# Side-chain changes in a minibinder against a Hyphomonadaceae host attachment protein

The target was a host attachment protein from Hyphomonadaceae, or possibly one domain of it.

Target sequence: MHLRNGDWVVVCDGGKYVVYENQGDTDRLDLRIVSFDDHVNPPTHEQGTDKPGRFKSPDGQTSSAENTDWHEQEEKRFIGALAKQMDGWATAEPGRRFVLVADPRSMGTLRQSLNEHTLSRIEQTVTGDHAHRTVTEIEALINRT

Starting binder sequence: PAEFDRKAPLIERFLERGKDSEGFAASLFLNLVEKEPSIPAAVRRLERFLRRIERHAARRGRRYGPPSLRRRARRRLRRLRAAQ

In silico complex, binder last:
């Protein structure tokens, strides 16, 4: 993979993202943090839905399925917000190039949410959950691919 | 220009806002330390950050982030100190 000076790398999963800019060149990457965020944990007082009667029954009932659906919806909203930011970044600098590193679910959400211009600026994708990795590990990942 | 001085406050403000992902702020901070060219500056900044994480954990009654992250941070500090 040939990441140029000034190219951006977006690394995300359903719960966090980090965006880097390469301030090095193709041969010597130097990724510097531009933006980051994570999914905000629900506040304790928001847990009014966790009434004693709502507790997950030992039988593993519908509550588990509902919790899974809410997690998916929260992840989609979080990644949708990232897509909105990426569209803004692409509009602010139309020649900006992106490399996208994301787990399969987030990758799918991004492809559905990004506008056509931003999609055209994604030079390469790397599928996988690498959002917890160090900058050195991300640089090595990009160099391998 | 000192990239660390520009970026570290953003990460520290992220921690202060109460956004709490297991060790996310610490992992971002370690990324900045990895890019710091001055070994004495990297040591000071990492020591200060580790004390801040410990203080934050003490207020909340539990350790901040997974054990592997804390082990990585302390290992890096030892390597930096040995290079002094």

All structures were predicted, and every binding outcome was computed from those models rather than measured.

## Trial 1

With methionine in place of Lys7 and glutamine in place of Asn31, the binder's predicted affinity improved, and this variant became the parent. In helix 1, Lys7 had hydrogen-bonded to the backbone of target Ile33, whereas Met7 lay against Ile33, Val34 and Phe36, a nonpolar strand surface suited to an uncharged side chain. In helix 2, Gln31 kept the contacts with target Thr134 and Val135, including a hydrogen bond to the Val135 backbone, but lost the bond to Tyr20. The binder also shifted on the target, and neither change could be credited alone.

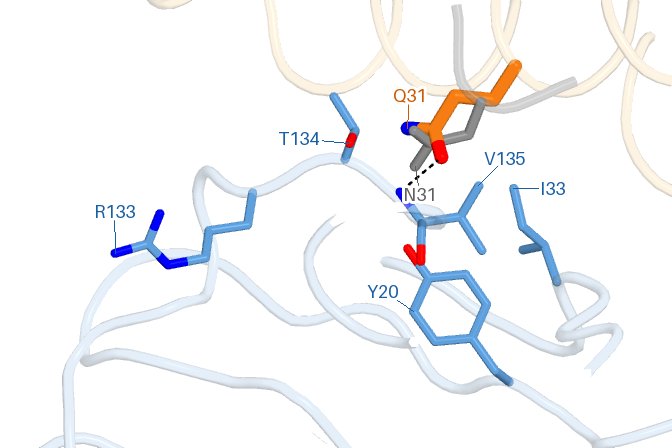
Glutamine (orange) in place of binder Asn31 (gray), with target residues including Tyr20, Thr134 and Val135 in blue. Here and below, any dashes link polar atoms that lie close in one sampled model; the text follows the consensus of the predictions, so the two can differ.

## Trial 2

Against the parent, a variant with arginine in place of Met7 and isoleucine in place of Phe24 was predicted to be far weaker. Met7 had covered nonpolar target residues, and Phe24 in helix 2 had rested on target Lys16, Tyr17, Phe36 and Asp38. The variant could not be placed reliably, so harm from the added charge or the missing ring could only be inferred.

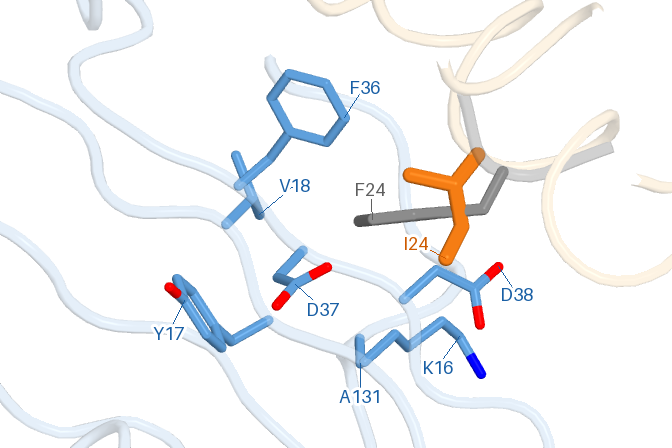
Isoleucine in place of binder Phe24, overlaid on the parent's pose beside target Lys16, Tyr17, Phe36 and Asp38.

## Trial 3

Putting leucine in place of Phe14 and glutamine in place of Phe24 was expected to make binding much weaker. In the parent, both rings had met target Phe36 and Asp38, one from each of the first two helices. No dependable complex emerged. Reduced nonpolar coverage of this strand was a plausible cause, although the two changes were not separated.

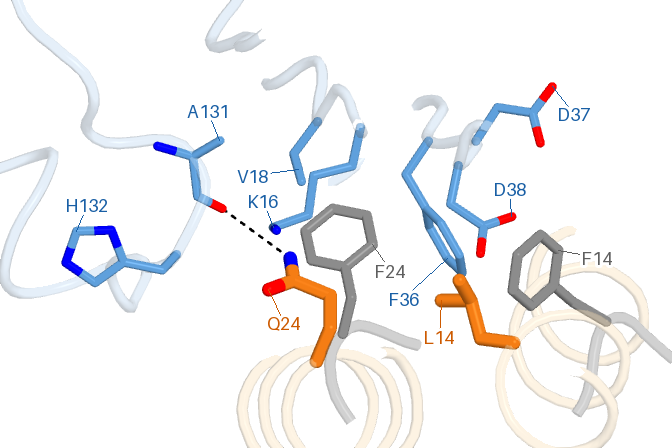
Glutamine in place of binder Phe24 and leucine in place of Phe14, near target Lys16, Val18, Phe36 and Asp38.

## Trial 4

With tyrosine in place of Phe14 and valine in place of Gln31, the binder was predicted to hold the target less tightly. Tyr14 retained the contacts with target Phe36 and Asp38. Val31 touched target Ile33 and Val135 but, lacking a side-chain amide, lost the hydrogen bond to the Val135 backbone, which may have contributed to the decline. Binder Glu3 and Met7 also lost contacts with target Ile33.

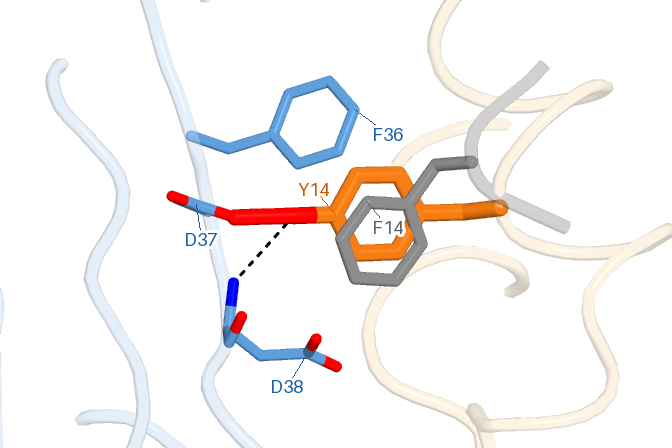
Tyrosine in place of binder Phe14, beside target Phe36, Asp37 and Asp38.

## Trial 5

Computed affinity was severely compromised with methionine in place of Phe14 and tryptophan in place of Gln31. The modelled arrangement was too uncertain to show new contacts. Gln31 had fitted against target Thr134 and Val135, where a bulky indole might have neither found room nor reproduced the backbone hydrogen bond. This trial alone could not establish the effect of Met14.

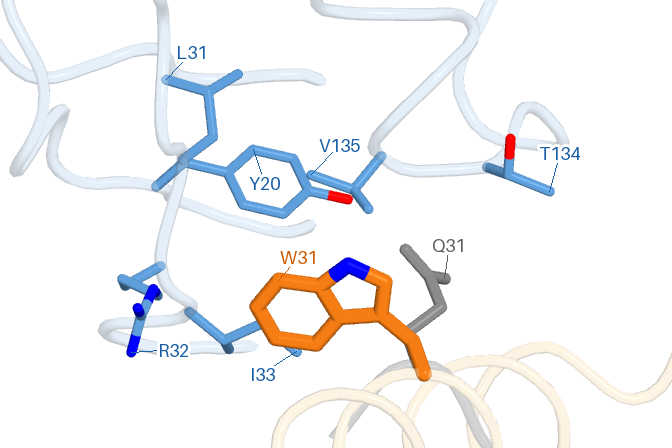
Tryptophan in place of binder Gln31, overlaid on the parent's pose near target Tyr20, Ile33, Thr134 and Val135.

## Trial 6

Relative to the parent, methionine in place of Arg6 and proline in place of Leu28 gave far weaker predicted binding. Arg6 had only grazed target Ile33 and Val34, while Leu28 had sat against Val18, Ile33 and Phe36. The variant had no well-defined position on the target. Proline lacks the backbone hydrogen-bond donor that a helix relies on, so it may have distorted helix 2 as well as removing leucine's packing.

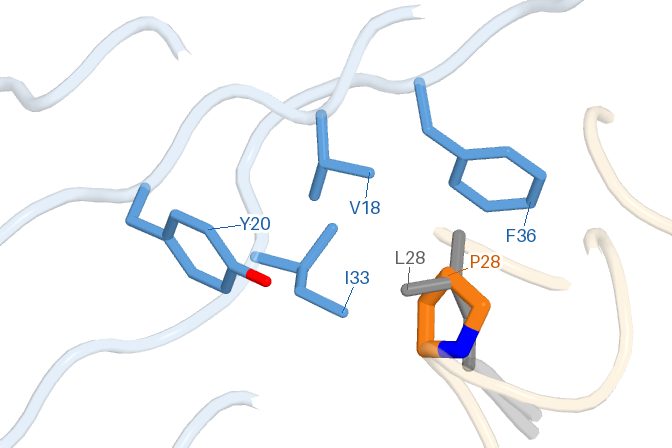
Proline in place of binder Leu28, with target Val18, Tyr20, Ile33 and Phe36.

## Trial 7

Introducing lysine in place of Arg6 and proline in place of Ile11 was expected to weaken binding greatly. Lysine preserved the charge at a peripheral site, whereas proline replaced a helix 1 residue that had leaned on target Phe36. Disruption of that helix was the likelier explanation, but there was no trustworthy model of the complex to support it.

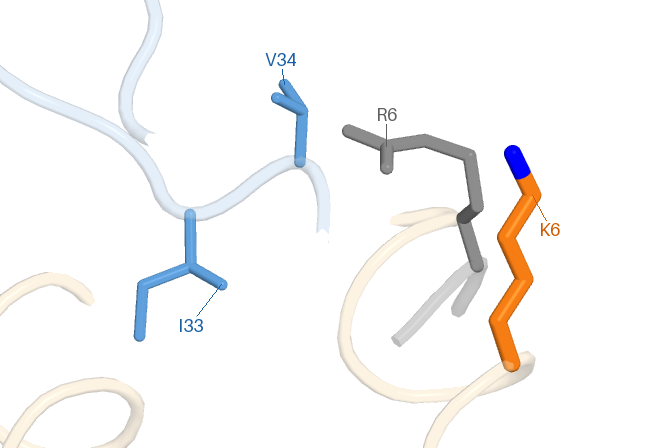
Lysine in place of binder Arg6, near target Ile33 and Val34.

## Trial 8

With glutamine in place of Glu3 and valine in place of Ile11, the design was predicted to bind far less tightly. Glu3 in helix 1 had formed a salt bridge with target Arg32 and a hydrogen bond to the Ile33 backbone. Neutral glutamine could not supply that charge pair, and valine offered less surface toward target Phe36. Either loss could have mattered, as the variant's placement remained unresolved.

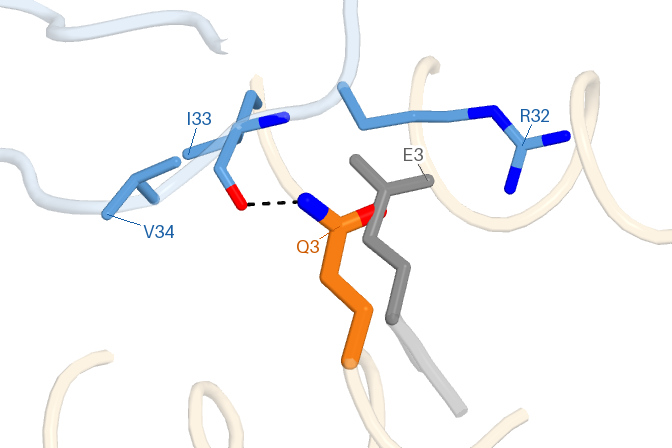
Glutamine in place of binder Glu3, beside target Arg32, Ile33 and Val34.

## Trial 9

Modelled affinity fell with asparagine in place of Arg6 and phenylalanine in place of Leu10. Asn6 made no persistent contact, while Phe10 in helix 1 pressed against target Phe36, which Leu10 had only brushed. Binder Gln31 gained a hydrogen bond to target Tyr20. However, binder Glu3 lost its salt bridge to target Arg32, and binder Lys35 its bond to the backbone of target Leu31. These losses may have outweighed the gains.

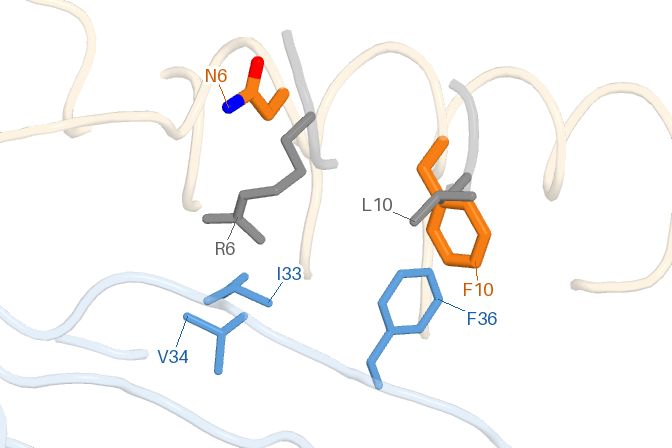
Phenylalanine in place of binder Leu10 and asparagine in place of Arg6, with target Ile33, Val34 and Phe36.

## Trial 10

Compared with the parent, the variant with arginine in place of Met7 and tyrosine in place of Leu10 was computed to be weaker. Arg7 exchanged methionine's nonpolar packing for a hydrogen bond to the backbone of target Val34, and Tyr10 settled against Phe36. The binder shifted, gaining contacts through helix 2 while its Glu3 lost hold of target Arg32 and Ile33. As in trial 9, an aromatic residue at position 10 coincided with loss of the Glu3 salt bridge, though neither trial isolated the cause.

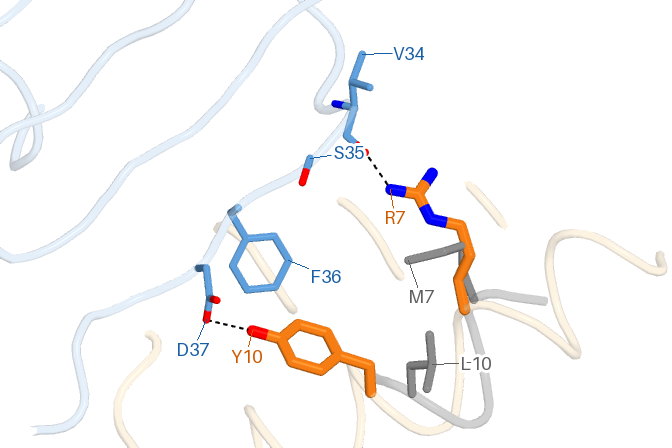
Arginine in place of binder Met7 and tyrosine in place of Leu10, with the parent overlaid on the new pose near target Val34 and Phe36.

## Trial 11

Placing lysine in place of Arg6 and methionine in place of Phe14 was predicted to make binding much tighter, and both changes passed into the new parent. Lys6 had no lasting target contact, and Met14 met target Phe36 and Asp38 as the ring had done.

The main differences lay nearby. Binder Leu10 now packed against target Phe36, and binder Arg17 gained a salt bridge and a backbone hydrogen bond with target Asp38. A like-charge approach between binder Asp20 and that aspartate disappeared, while binder Phe24 gave up contact with target Tyr17 and Phe36. The slimmer, flexible methionine may have let its neighbours settle more favorably, although Lys6 could also have contributed. The result suggested that Trp31 and Pro11 had been the damaging changes in trials 5 and 7.

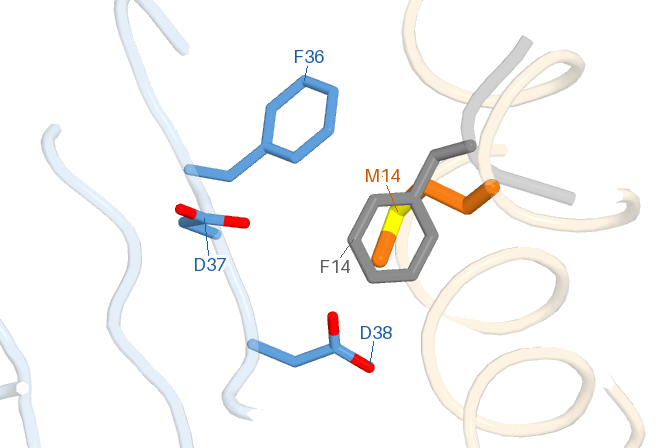
Methionine in place of binder Phe14, beside target Phe36, Asp37 and Asp38.

## Trial 12

With glutamate in place of Asp20 and glutamine in place of Glu34, the binder was expected to bind less tightly than the new parent. Both sites lay in helix 2. Glu20 remained at the fringe of target Asp38, and Gln34 preserved the hydrogen bond to target Thr136. The contacts did not explain the decline.

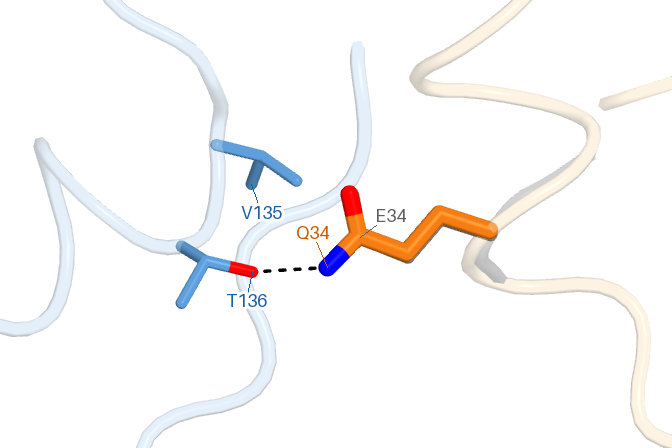
Glutamine in place of binder Glu34, near target Val135 and Thr136.

## Trial 13

Predicted affinity dropped sharply with tyrosine in place of Ile11 and tryptophan in place of Leu32. Tyr11 still met target Phe36, but Trp32 in helix 2 found no stable partner where leucine had lightly touched target Ile33. Binder Met7 lost target Val34. At target Asp38, the bonds from binder Arg17 vanished and the like charge of binder Asp20 drew close again. The larger rings may have disturbed the fit seen in trial 11.

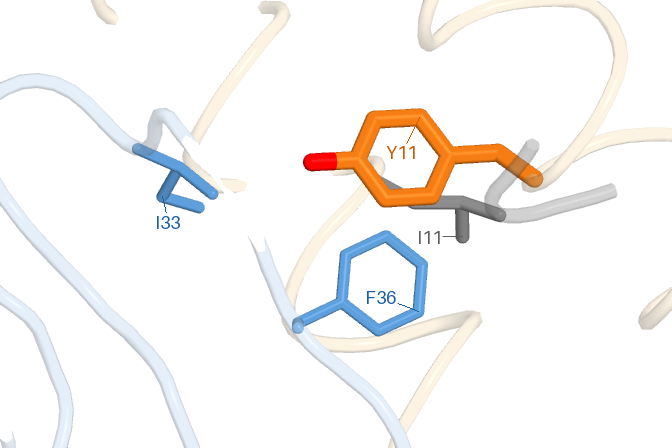
Tyrosine in place of binder Ile11, with target Ile33 and Phe36.

## Trial 14

Set against the parent, asparagine in place of Ser21 and tryptophan in place of Leu28 gave much weaker computed binding. From helix 2, Ser21 had hydrogen-bonded to target Asp38, and Leu28 had nestled against Val18 and Phe36. Both replacements were larger, making crowding plausible, but no reliable binding geometry was obtained.

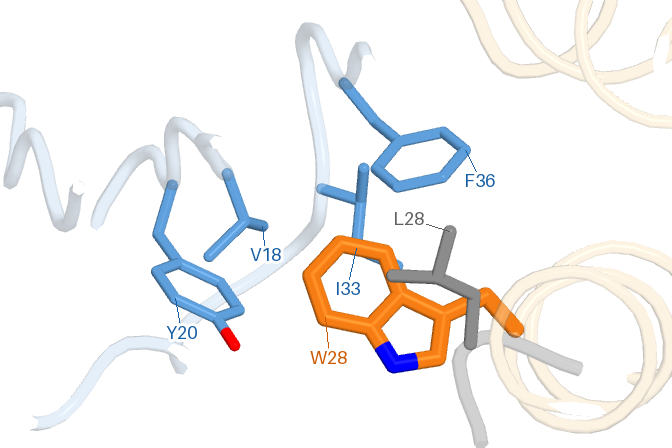
Tryptophan in place of binder Leu28, near target Val18, Tyr20, Ile33 and Phe36.

## Trial 15

Using aspartate in place of Glu3 and arginine in place of Leu32 was expected to make binding far weaker. The shorter Asp3 scarcely reached target Arg32 and lost the salt bridge, while the binder's new arginine brought a positive charge close to that same residue. Together they appeared to replace attraction with repulsion. Binder Met7 and Gln31 also lost their respective contacts with target Val34 and Ile33.

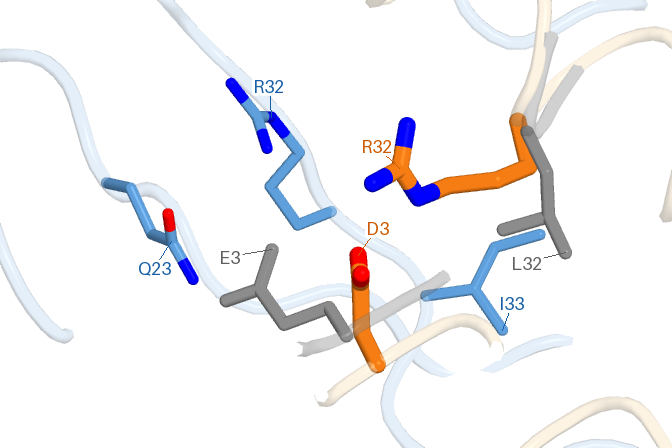
Aspartate in place of binder Glu3 and arginine in place of binder Leu32, with target Gln23, Arg32 and Ile33.

## Trial 16

With leucine in place of both Phe24 and Gln31, the binder was predicted to hold the target much less tightly. Phe24 had spanned target Lys16, Val18, Asp37 and Asp38, and in this parent Gln31 had hydrogen-bonded to target Tyr20 and the Val135 backbone. Leucine offered neither a broad ring nor a polar amide. Either loss may have contributed, but the variant's contacts could not be determined.

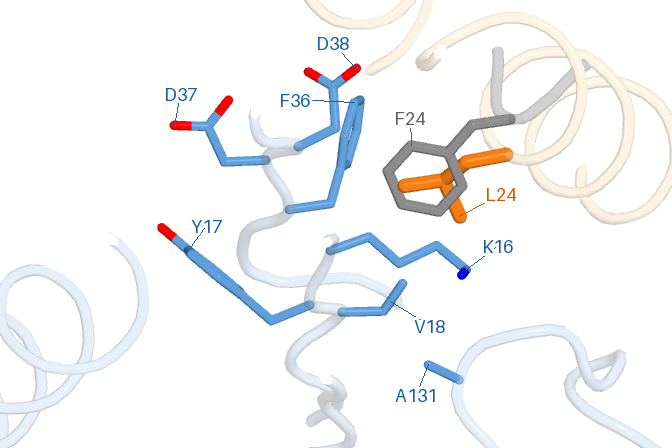
Leucine in place of binder Phe24, beside target Lys16, Val18, Asp37 and Asp38.

## The final design and the target's preferences

The trial 11 variant ranked best overall, with far stronger predicted binding than the start and a confidently modelled interface. It carried Met7 and Gln31 from trial 1, together with Lys6 and Met14.

Final binder sequence: PAEFDKMAPLIERMLERGKDSEGFAASLFLQLVEKEPSIPAAVRRLERFLRRIERHAARRGRRYGPPSLRRRARRRLRRLRAAQ

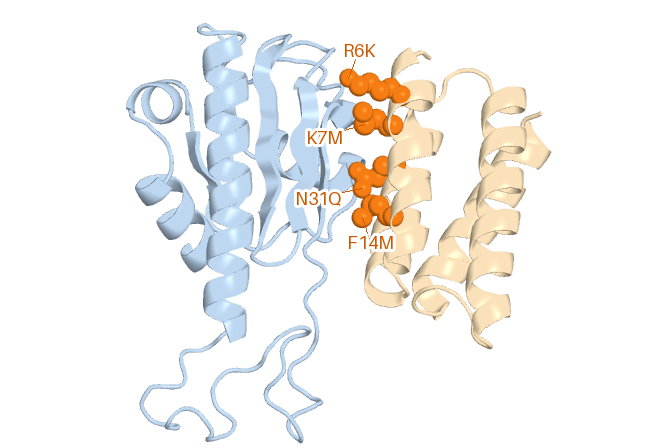
The final complex, with the target in pale blue, the binder in pale orange and side chains that differ from the start as orange spheres.

The predictions favored a nonpolar binder face over the target's strands, centred on Phe36 and formed by binder Met7, Leu10, Ile11, Met14 and Leu28, with the ring of Phe24 alongside. Around it, they favored matched charges: binder Glu3 reaching target Arg32, binder Arg17 pairing with target Asp37 and Asp38, and binder Lys35 with target Asp30 and Glu139. Hydrogen bonds completed the interface, from binder Gln31 to target Tyr20 and Val135, binder Ser21 to target Asp38, and binder Glu34 to target Thr136.

Because changes came in pairs, and Arg17 and Lys35 were never varied, preferences at single positions remained inferences. Within that limit, the predictions disfavored proline in the contacting helices, aromatic rings at binder positions 10, 11, 28 and 32, and arginine at 7 or 32. They favored keeping a full-length acidic side chain at position 3, flexible methionines at 7 and 14, phenylalanine at 24 and a hydrogen-bonding amide at 31.